Researcher: The target is a bacterial restriction endonuclease subunit S: MEEEFEASGGEWREYRIGDLFGNIVQGSRLTKADQIDGLLPFVMAGVTNTGVVRHIGNKMTIFPKNSLTIDIFGNVFYRNYEFSASDDVGVYWNDEEYSEHSMLFLASSIQKSLVGKFDFGNKLRSSKSHDLLVKLPTLNNKLAFSYMESYIKALESERIETLESYLTVTNLRDYHLTKNDEKVLDKFAKLSDTKSRGVGGIPTFSGL

The starting minibinder is: MSTITVSVIVDGKEVSGTFPIDDENLTEFEAKKEVFKAYLILLRYIKSKGVKLSDNQQAFYDALKEVEKNGQLFSLIN

Structure prediction before any mutation:
Amino acid sequence: MEEEFEASGGEWREYRIGDLFGNIVQGSRLTKADQIDGLLPFVMAGVTNTGVVRHIGNKMTIFPKNSLTIDIFGNVFYRNYEFSASDDVGVYWNDEEYSEHSMLFLASSIQKSLVGKFDFGNKLRSSKSHDLLVKLPTLNNKLAFSYMESYIKALESERIETLESYLTVTNLRDYHLTKNDEKVLDKFAKLSDTKSRGVGGIPTFSGL
Amino acid sequence: MSTITVSVIVDGKEVSGTFPIDDENLTEFEAKKEVFKAYLILLRYIKSKGVKLSDNQQAFYDALKEVEKNGQLFSLIN
């Protein structure tokens, strides 16, 4: 895939993060004592649960879905949901949206470029991130979005095949999609007639 | 509304999780992604109860976590 891209005139070029995103905003402080339970994901610095520490009901800036977060340690996460963020988290998005697959490529590329650069002694703030460089595929002097999206799709397929092999090995073959209304998932509607009936709302667990 | 139900067998007992689906017009590929997200949540739940996974289940859990940590293939649950 990469060899074909380069053979067709594709190249890797450095881009400033500040040139990739029209909106770069640092989150706001919200102390643990002030946090109120609610429905809005609250993102803090760290990798556990991709930085989502709880869901809050506080009146905070709501960041749009299709954003990246980069915390003070350089951890990069793509978010396809609305969320709030602490002051240790920078939020990156465009009003003219990149596709989800393009954003995933950007997140991966930025994460790679930040490896080993930030820690407790050298923290990243969004104001300094504007000048950080990331190498990205370029064709005809423009970001090669077609290549970026194809790369992510191929990676997703590889990951899904790998995960499917684990299901076979672990004997975890029992998954269901249930038809709740007239709406039907195409191929998964053909699975088992014995699947449980649909229940809406928050996930439920049984057996423990 | 449609749901995804996934299950594992732990200590001879079936443990399952049922997850609502936000988009009912998923392609097969998209549905597989939701299934693997559901497995990640279920296995986290099981571990949070102090239950030890088998070696193969632990390997599956570690693979799911690696995909999540890279931020590449699954937008996050919550």

Modeller: Every structure and effect on binding here is computed rather than measured.

Researcher: Is binding diminished in the binder variant with Ile9→Asn and Phe29→Ile?

Modeller: No, predicted binding is enhanced, and this becomes the reference, the design we build on. The start has no reliable placement on the target. Now Ile29, in the first helix, rests against target Ile160, while Asn9, in the first strand, grazes target Leu172. The hydrophobic pairing may help, but neither change is isolated.

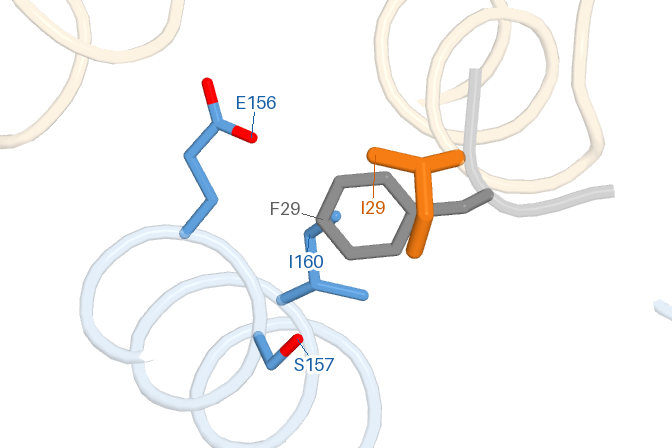
Phe29→Ile near target Glu156, Ser157 and Ile160, with the old side chain gray, the new orange and target residues blue. Here and below, any dashes link polar atoms that lie close in one sampled model; the description keeps to bonds found in a majority of the models.

Researcher: Do Lys33→Pro, Tyr45→Gln and Gln72→Asn undermine what the reference does well?

Modeller: Yes, severely, in the prediction, and no dependable pose remains. In the reference, Lys33 forms a salt bridge with target Glu156, Tyr45 lies against target Phe205 and Leu208, and Gln72 hydrogen-bonds to target Arg159. Proline may also distort the first helix.

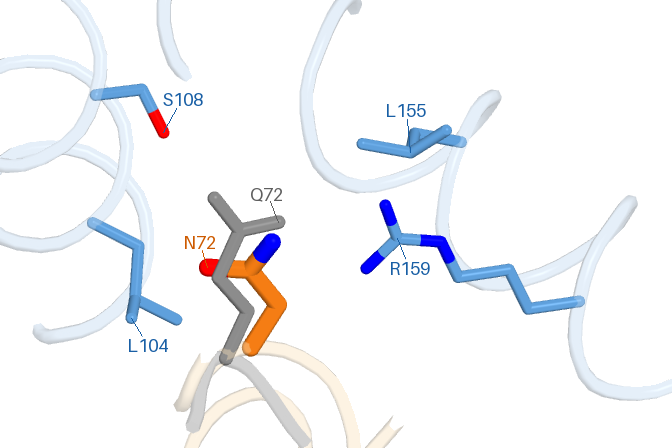
Gln72→Asn near target Leu104, Ser108, Leu155 and Arg159.

Researcher: Is it correct that the variant with Asn70→Glu and Gln72→Leu outperforms the reference?

Modeller: Yes, by a wide predicted margin, and both changes are kept. Asn70, in the second helix, has no stable partner, whereas Glu70 lies against target Arg159 and pairs with its charge. In the adjoining loop, Leu72 trades glutamine's hydrogen bond for packing against target Leu155, Glu156 and Arg159, whose carbon segments plausibly suit leucine.

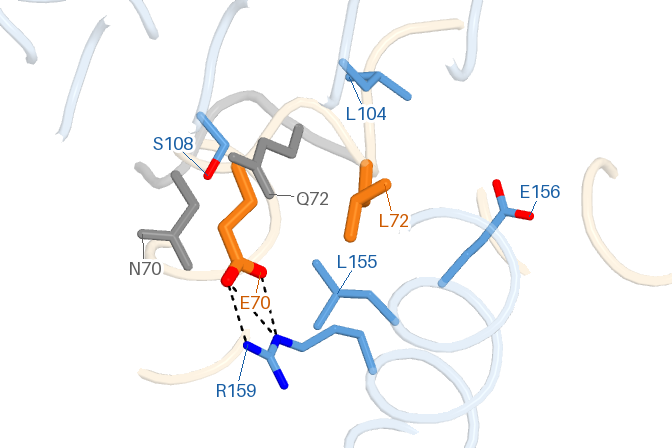
Gln72→Leu and Asn70→Glu near target Leu155, Glu156 and Arg159.

Researcher: Do Ser2→Glu and Lys69→Ile make a poorer binder?

Modeller: Yes, a far poorer one is predicted. Binder position 2 leaves target Lys179 for a salt bridge with Lys187, and position 69 loses its faint contact with target Phe77. The binder shifts, losing backbone hydrogen bonds to target Thr178 and His176. A new salt bridge evidently guarantees little.

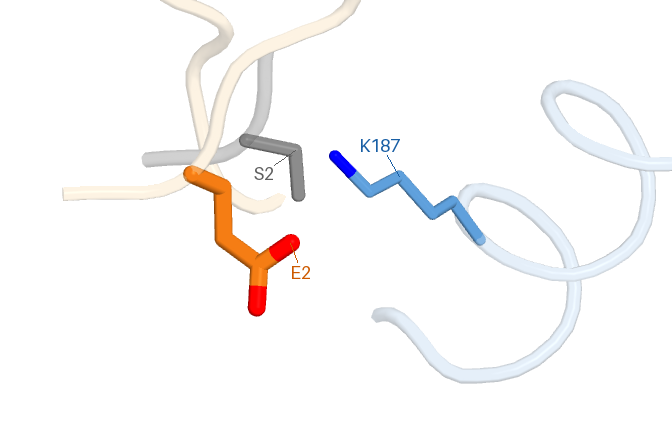
Ser2→Glu near target Lys187, with the old binder overlaid on the new pose.

Researcher: Does the variant with Glu14→Met and Glu70→Trp outperform the reference?

Modeller: No, it is expected to underperform badly. Either side chain at strand position 14 only brushes target Ser206 and Gly207. Trp70 gives up the salt bridge and merely skims target Arg159 and Leu104 as the pose moves, suggesting that bulk cannot replace charge here.

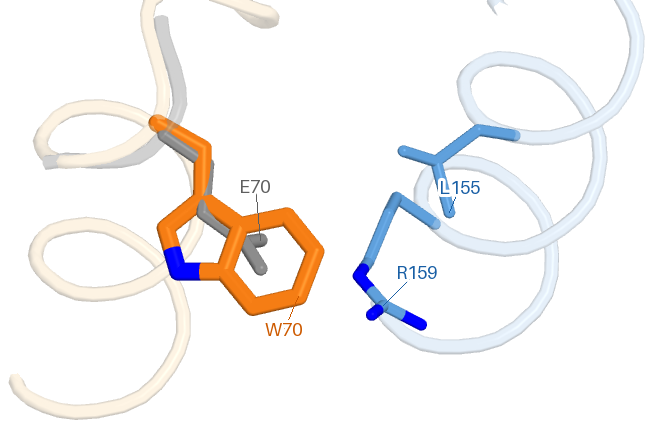
Glu70→Trp near target Leu155 and Arg159.

Researcher: Is binding diminished with Phe19→Ala and Val67→Leu?

Modeller: Yes, modelled binding is diminished. Phe19, in the second strand, covers target Pro203 and Phe205, while alanine scarcely reaches the proline. Leu67 keeps valine's partners, target Arg159 and Leu163, but the binder moves and its Leu72 leaves target Leu155 and Arg159. New packing elsewhere apparently fails to compensate.

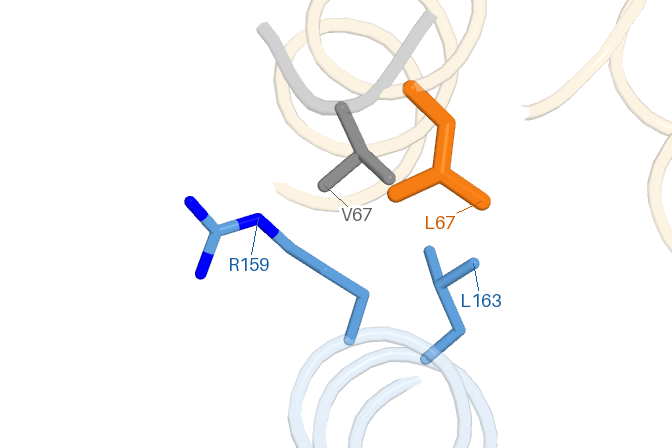
Val67→Leu near target Arg159 and Leu163.

Researcher: Do Glu70→Asp and Ile77→Val undermine the reference?

Modeller: Yes, they weaken predicted binding. Asp70 retains the salt bridge to target Arg159 but loses the packing, perhaps because it is one carbon shorter. Loop residue 77 goes from grazing target Gly200 to resting on Tyr81, so the contacts point both ways.

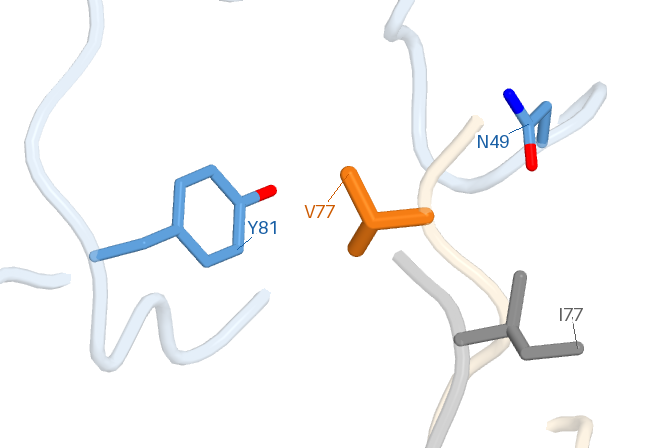
Ile77→Val near target Asn49 and Tyr81, with the old binder overlaid on the new pose.

Researcher: Is it fair to say that Ile21→Val, Asp22→Glu and Phe74→Lys improve on the reference?

Modeller: It is; computed binding improves, and these loop changes join the reference. Position 21 swaps a faint contact with target Leu177 for a backbone hydrogen bond to Ser196. Glu22 newly brushes target Ser196 and Arg197, and position 74 stays peripheral. The pose shifts, bringing binder Lys69 against target Phe77. Backbone bonds to target Thr178 and His176 disappear again, so they seem dispensable.

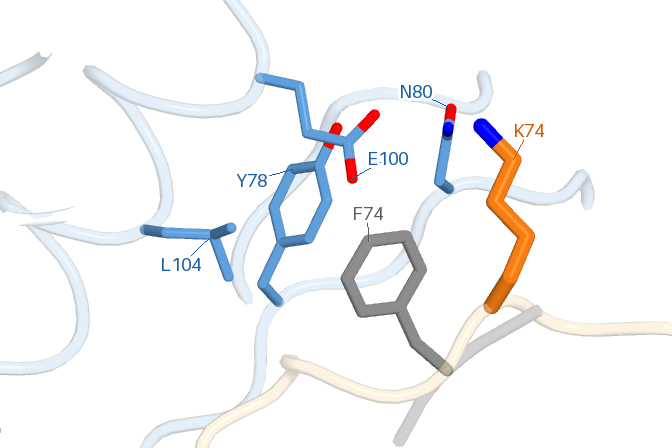
Phe74→Lys near target Tyr78, Asn80, Glu100 and Leu104.

Researcher: Is the variant with Glu68→Tyr, Lys69→Thr and Asn78→Asp a poorer binder?

Modeller: Yes, it is predicted to be much poorer, with no trustworthy placement. The original residues lean on target Thr50, Phe77 and Tyr81, respectively. These contacts may steady the binder, but this round cannot separate them.

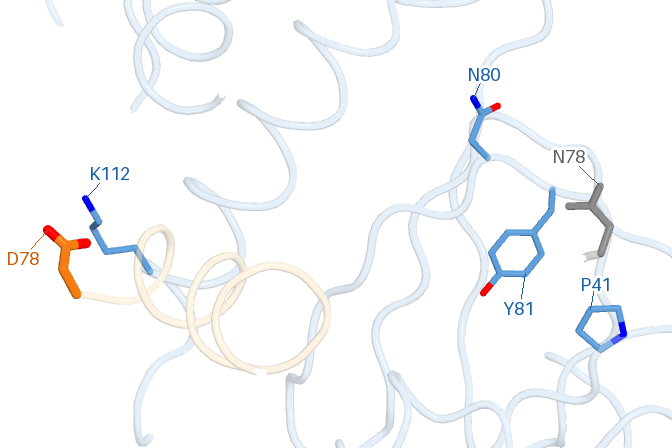
Asn78→Asp near target Asn80, Tyr81 and Lys112, with the variant overlaid on the reference pose.

Researcher: With Glu24→Asp and Phe60→Ala, does the binder outperform the reference?

Modeller: No, it falls far behind in the prediction. Shortening loop residue 24 loses its contact with target Lys195. Phe60, in the second helix, spans target Tyr166 and Leu167, while alanine reaches only the tyrosine in a shifted pose. Reduced hydrophobic cover probably contributes.

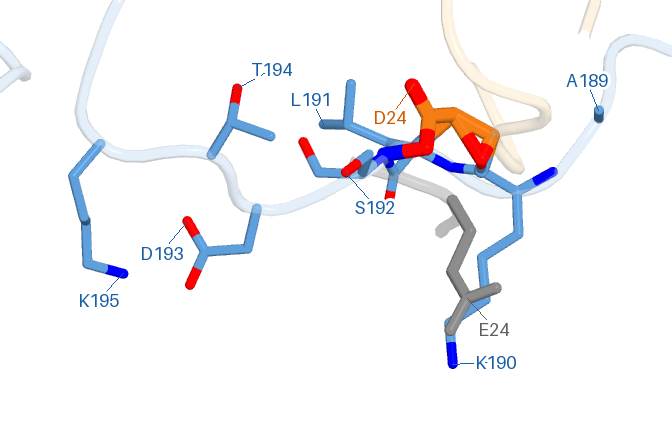
Glu24→Asp near the target stretch from Ala189 to Lys195.

Researcher: Do Arg44→Pro and Asn78→Phe diminish binding?

Modeller: Yes, expected binding drops. Pro44 loses arginine's hydrogen bond and packing with target Asn49, and may strain the first helix. Position 78 leaves target Tyr81 and only skims His55 and Arg197. The repositioned binder also lets go of target Thr50 and Phe77.

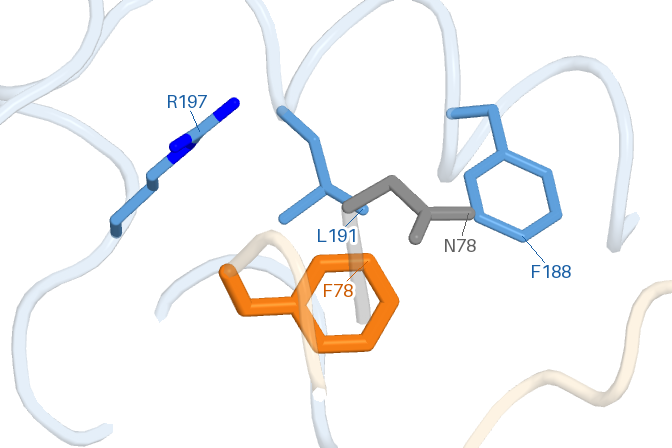
Asn78→Phe near target Phe188, Leu191 and Arg197, with the old binder overlaid on the new pose.

Researcher: Do Lys32→Glu and Glu68→Asp undermine the reference's strengths?

Modeller: Yes, predicted binding suffers greatly. Lys32 lies against target Ile160 and forms a salt bridge with target Glu164. Glutamate puts a like charge there, probably causing repulsion despite a new bridge to target Arg173. The pose shifts, and Asp68 loses target Thr50.

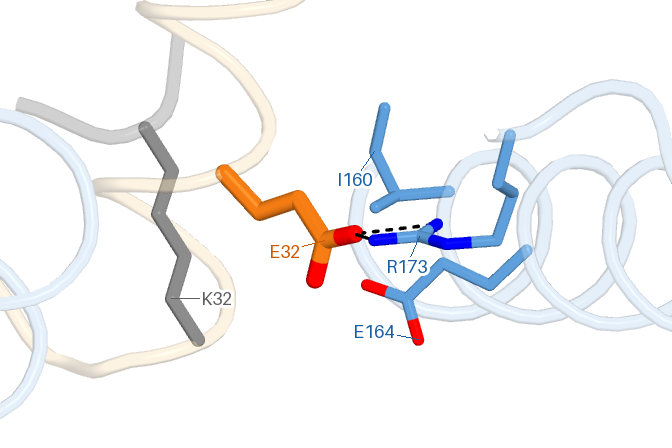
Lys32→Glu near target Ile160, Glu164 and Arg173.

Researcher: Is it correct that the variant with Phe36→Gln, Ile46→Met and Ile77→Val outperforms the reference?

Modeller: No, it is modelled as far weaker, without a credible pose. Phe36 nestles among target Ile160, Leu163, Glu164 and Leu167, a mostly hydrophobic patch that glutamine likely suits poorly. Ile46 grazes target Leu208 and Ile77 sits on target Pro203, so their replacements may also matter.

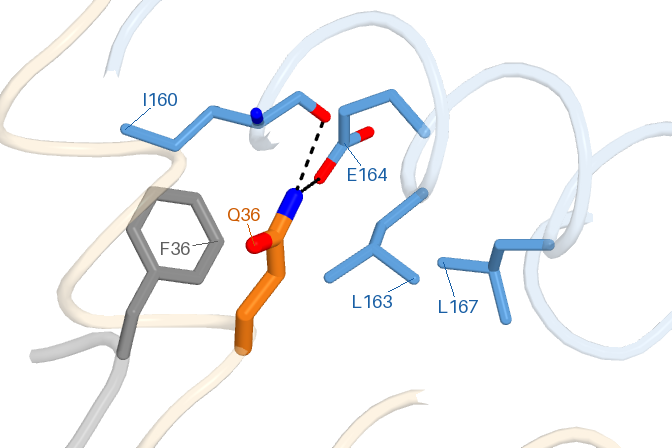
Phe36→Gln near target Ile160, Leu163, Glu164 and Leu167.

Researcher: Do Ala31→Val and Glu70→Gly give a poorer binder?

Modeller: Yes, far poorer by prediction. Ala31 fits against target Phe188, whereas valine only brushes target Leu177 in an altered pose. Gly70 loses both packing and charge pairing with target Arg159, and may loosen the second helix.

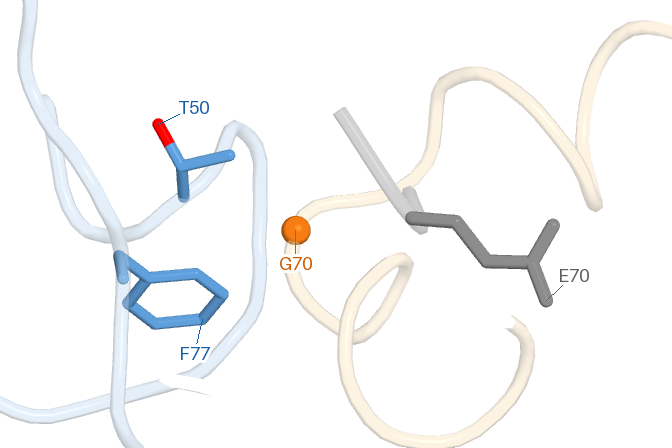
Glu70→Gly near target Thr50 and Phe77, with the old binder overlaid on the new pose.

Researcher: Does the variant with Lys33→Ala and Leu72→Asp outperform the reference?

Modeller: No, its computed binding is much worse and its placement uncertain. Alanine cannot keep lysine's salt bridge to target Glu156, and Asp72 would put a negative charge where leucine touches that same glutamate. Both plausibly hurt.

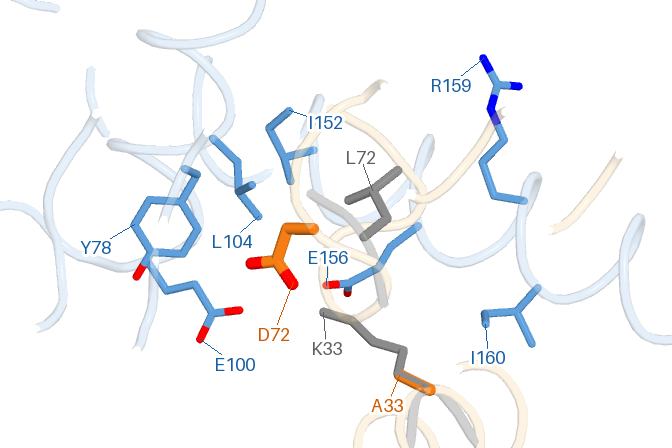
Leu72→Asp and Lys33→Ala near target Glu156, Arg159 and Ile160, with the variant overlaid on the reference pose.

Researcher: Is binding diminished with Glu24→Arg and Leu72→Phe?

Modeller: Yes, a steep decline is predicted. Arg24 loses target Lys195, possibly through charge repulsion. Phe72 keeps target Glu156 and Arg159 but loses Leu155. The binder shifts, separating its Arg44 from target Asn49, so the larger ring may fit less well.

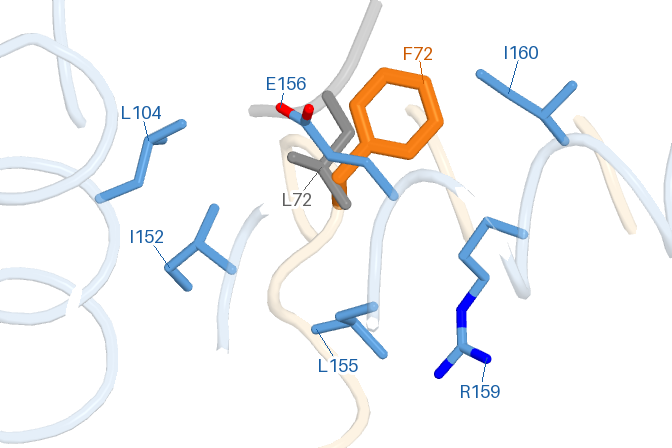
Leu72→Phe near target Leu155, Glu156 and Arg159.

Researcher: Do Met1→Gln and Leu64→Glu undermine the reference?

Modeller: Yes, heavily, according to the prediction, and no reliable pose emerges. Met1 only skims target Lys195 and Ser196, whereas Leu64, in the second helix, meets target Leu163. Placing a charge at that hydrophobic contact seems the likelier cause.

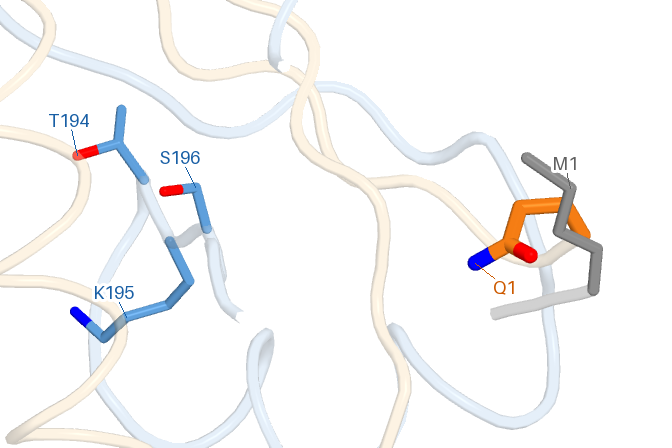
Met1→Gln near target Thr194, Lys195 and Ser196.

Researcher: Which design is best overall?

Modeller: The one carrying Ile9→Asn, Ile21→Val, Asp22→Glu, Phe29→Ile, Asn70→Glu, Gln72→Leu and Phe74→Lys. It has a confidently modelled interface and is predicted to bind far better than the start.

Its sequence is: MSTITVSVNVDGKEVSGTFPVEDENLTEIEAKKEVFKAYLILLRYIKSKGVKLSDNQQAFYDALKEVEKEGLLKSLIN

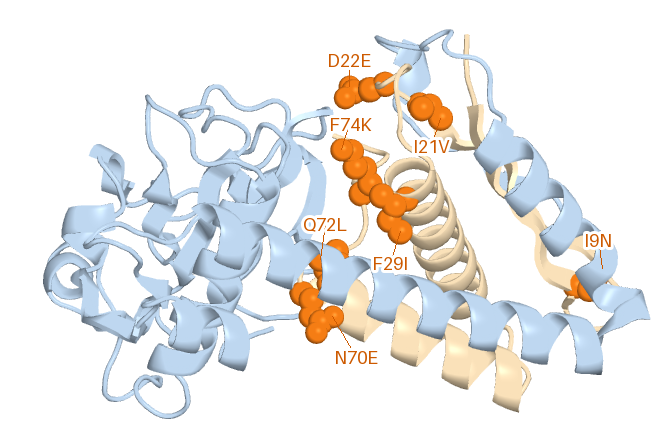
The final complex, with the target pale blue, the binder pale orange and changed side chains as orange spheres.

Researcher: What does this target want from a binder?

Modeller: The predictions favor hydrophobic cover along the target helix from Leu155 to Leu167, supplied by binder Phe36, Phe60, Leu64, Val67 and Leu72. They also favor complementary charges around it: binder Lys32, Lys33 and Glu70 opposite target Glu164, Glu156 and Arg159, respectively.

At a second patch, binder Ser16 and Thr18 pair backbones with target Ser206 and Thr204, while the aromatic binder residues Phe19 and Tyr45 cover target Pro203, Phe205 and Leu208. Elsewhere, long polar side chains seem preferred at binder positions 24, 44 and 68, and a small one at 31.

Because the changes come in groups, individual preferences are inferences. Still, the predictions argue against helix prolines, like charges facing each other, smaller or polar replacements at the main hydrophobic contacts, and bulky rings at binder positions 70 and 72.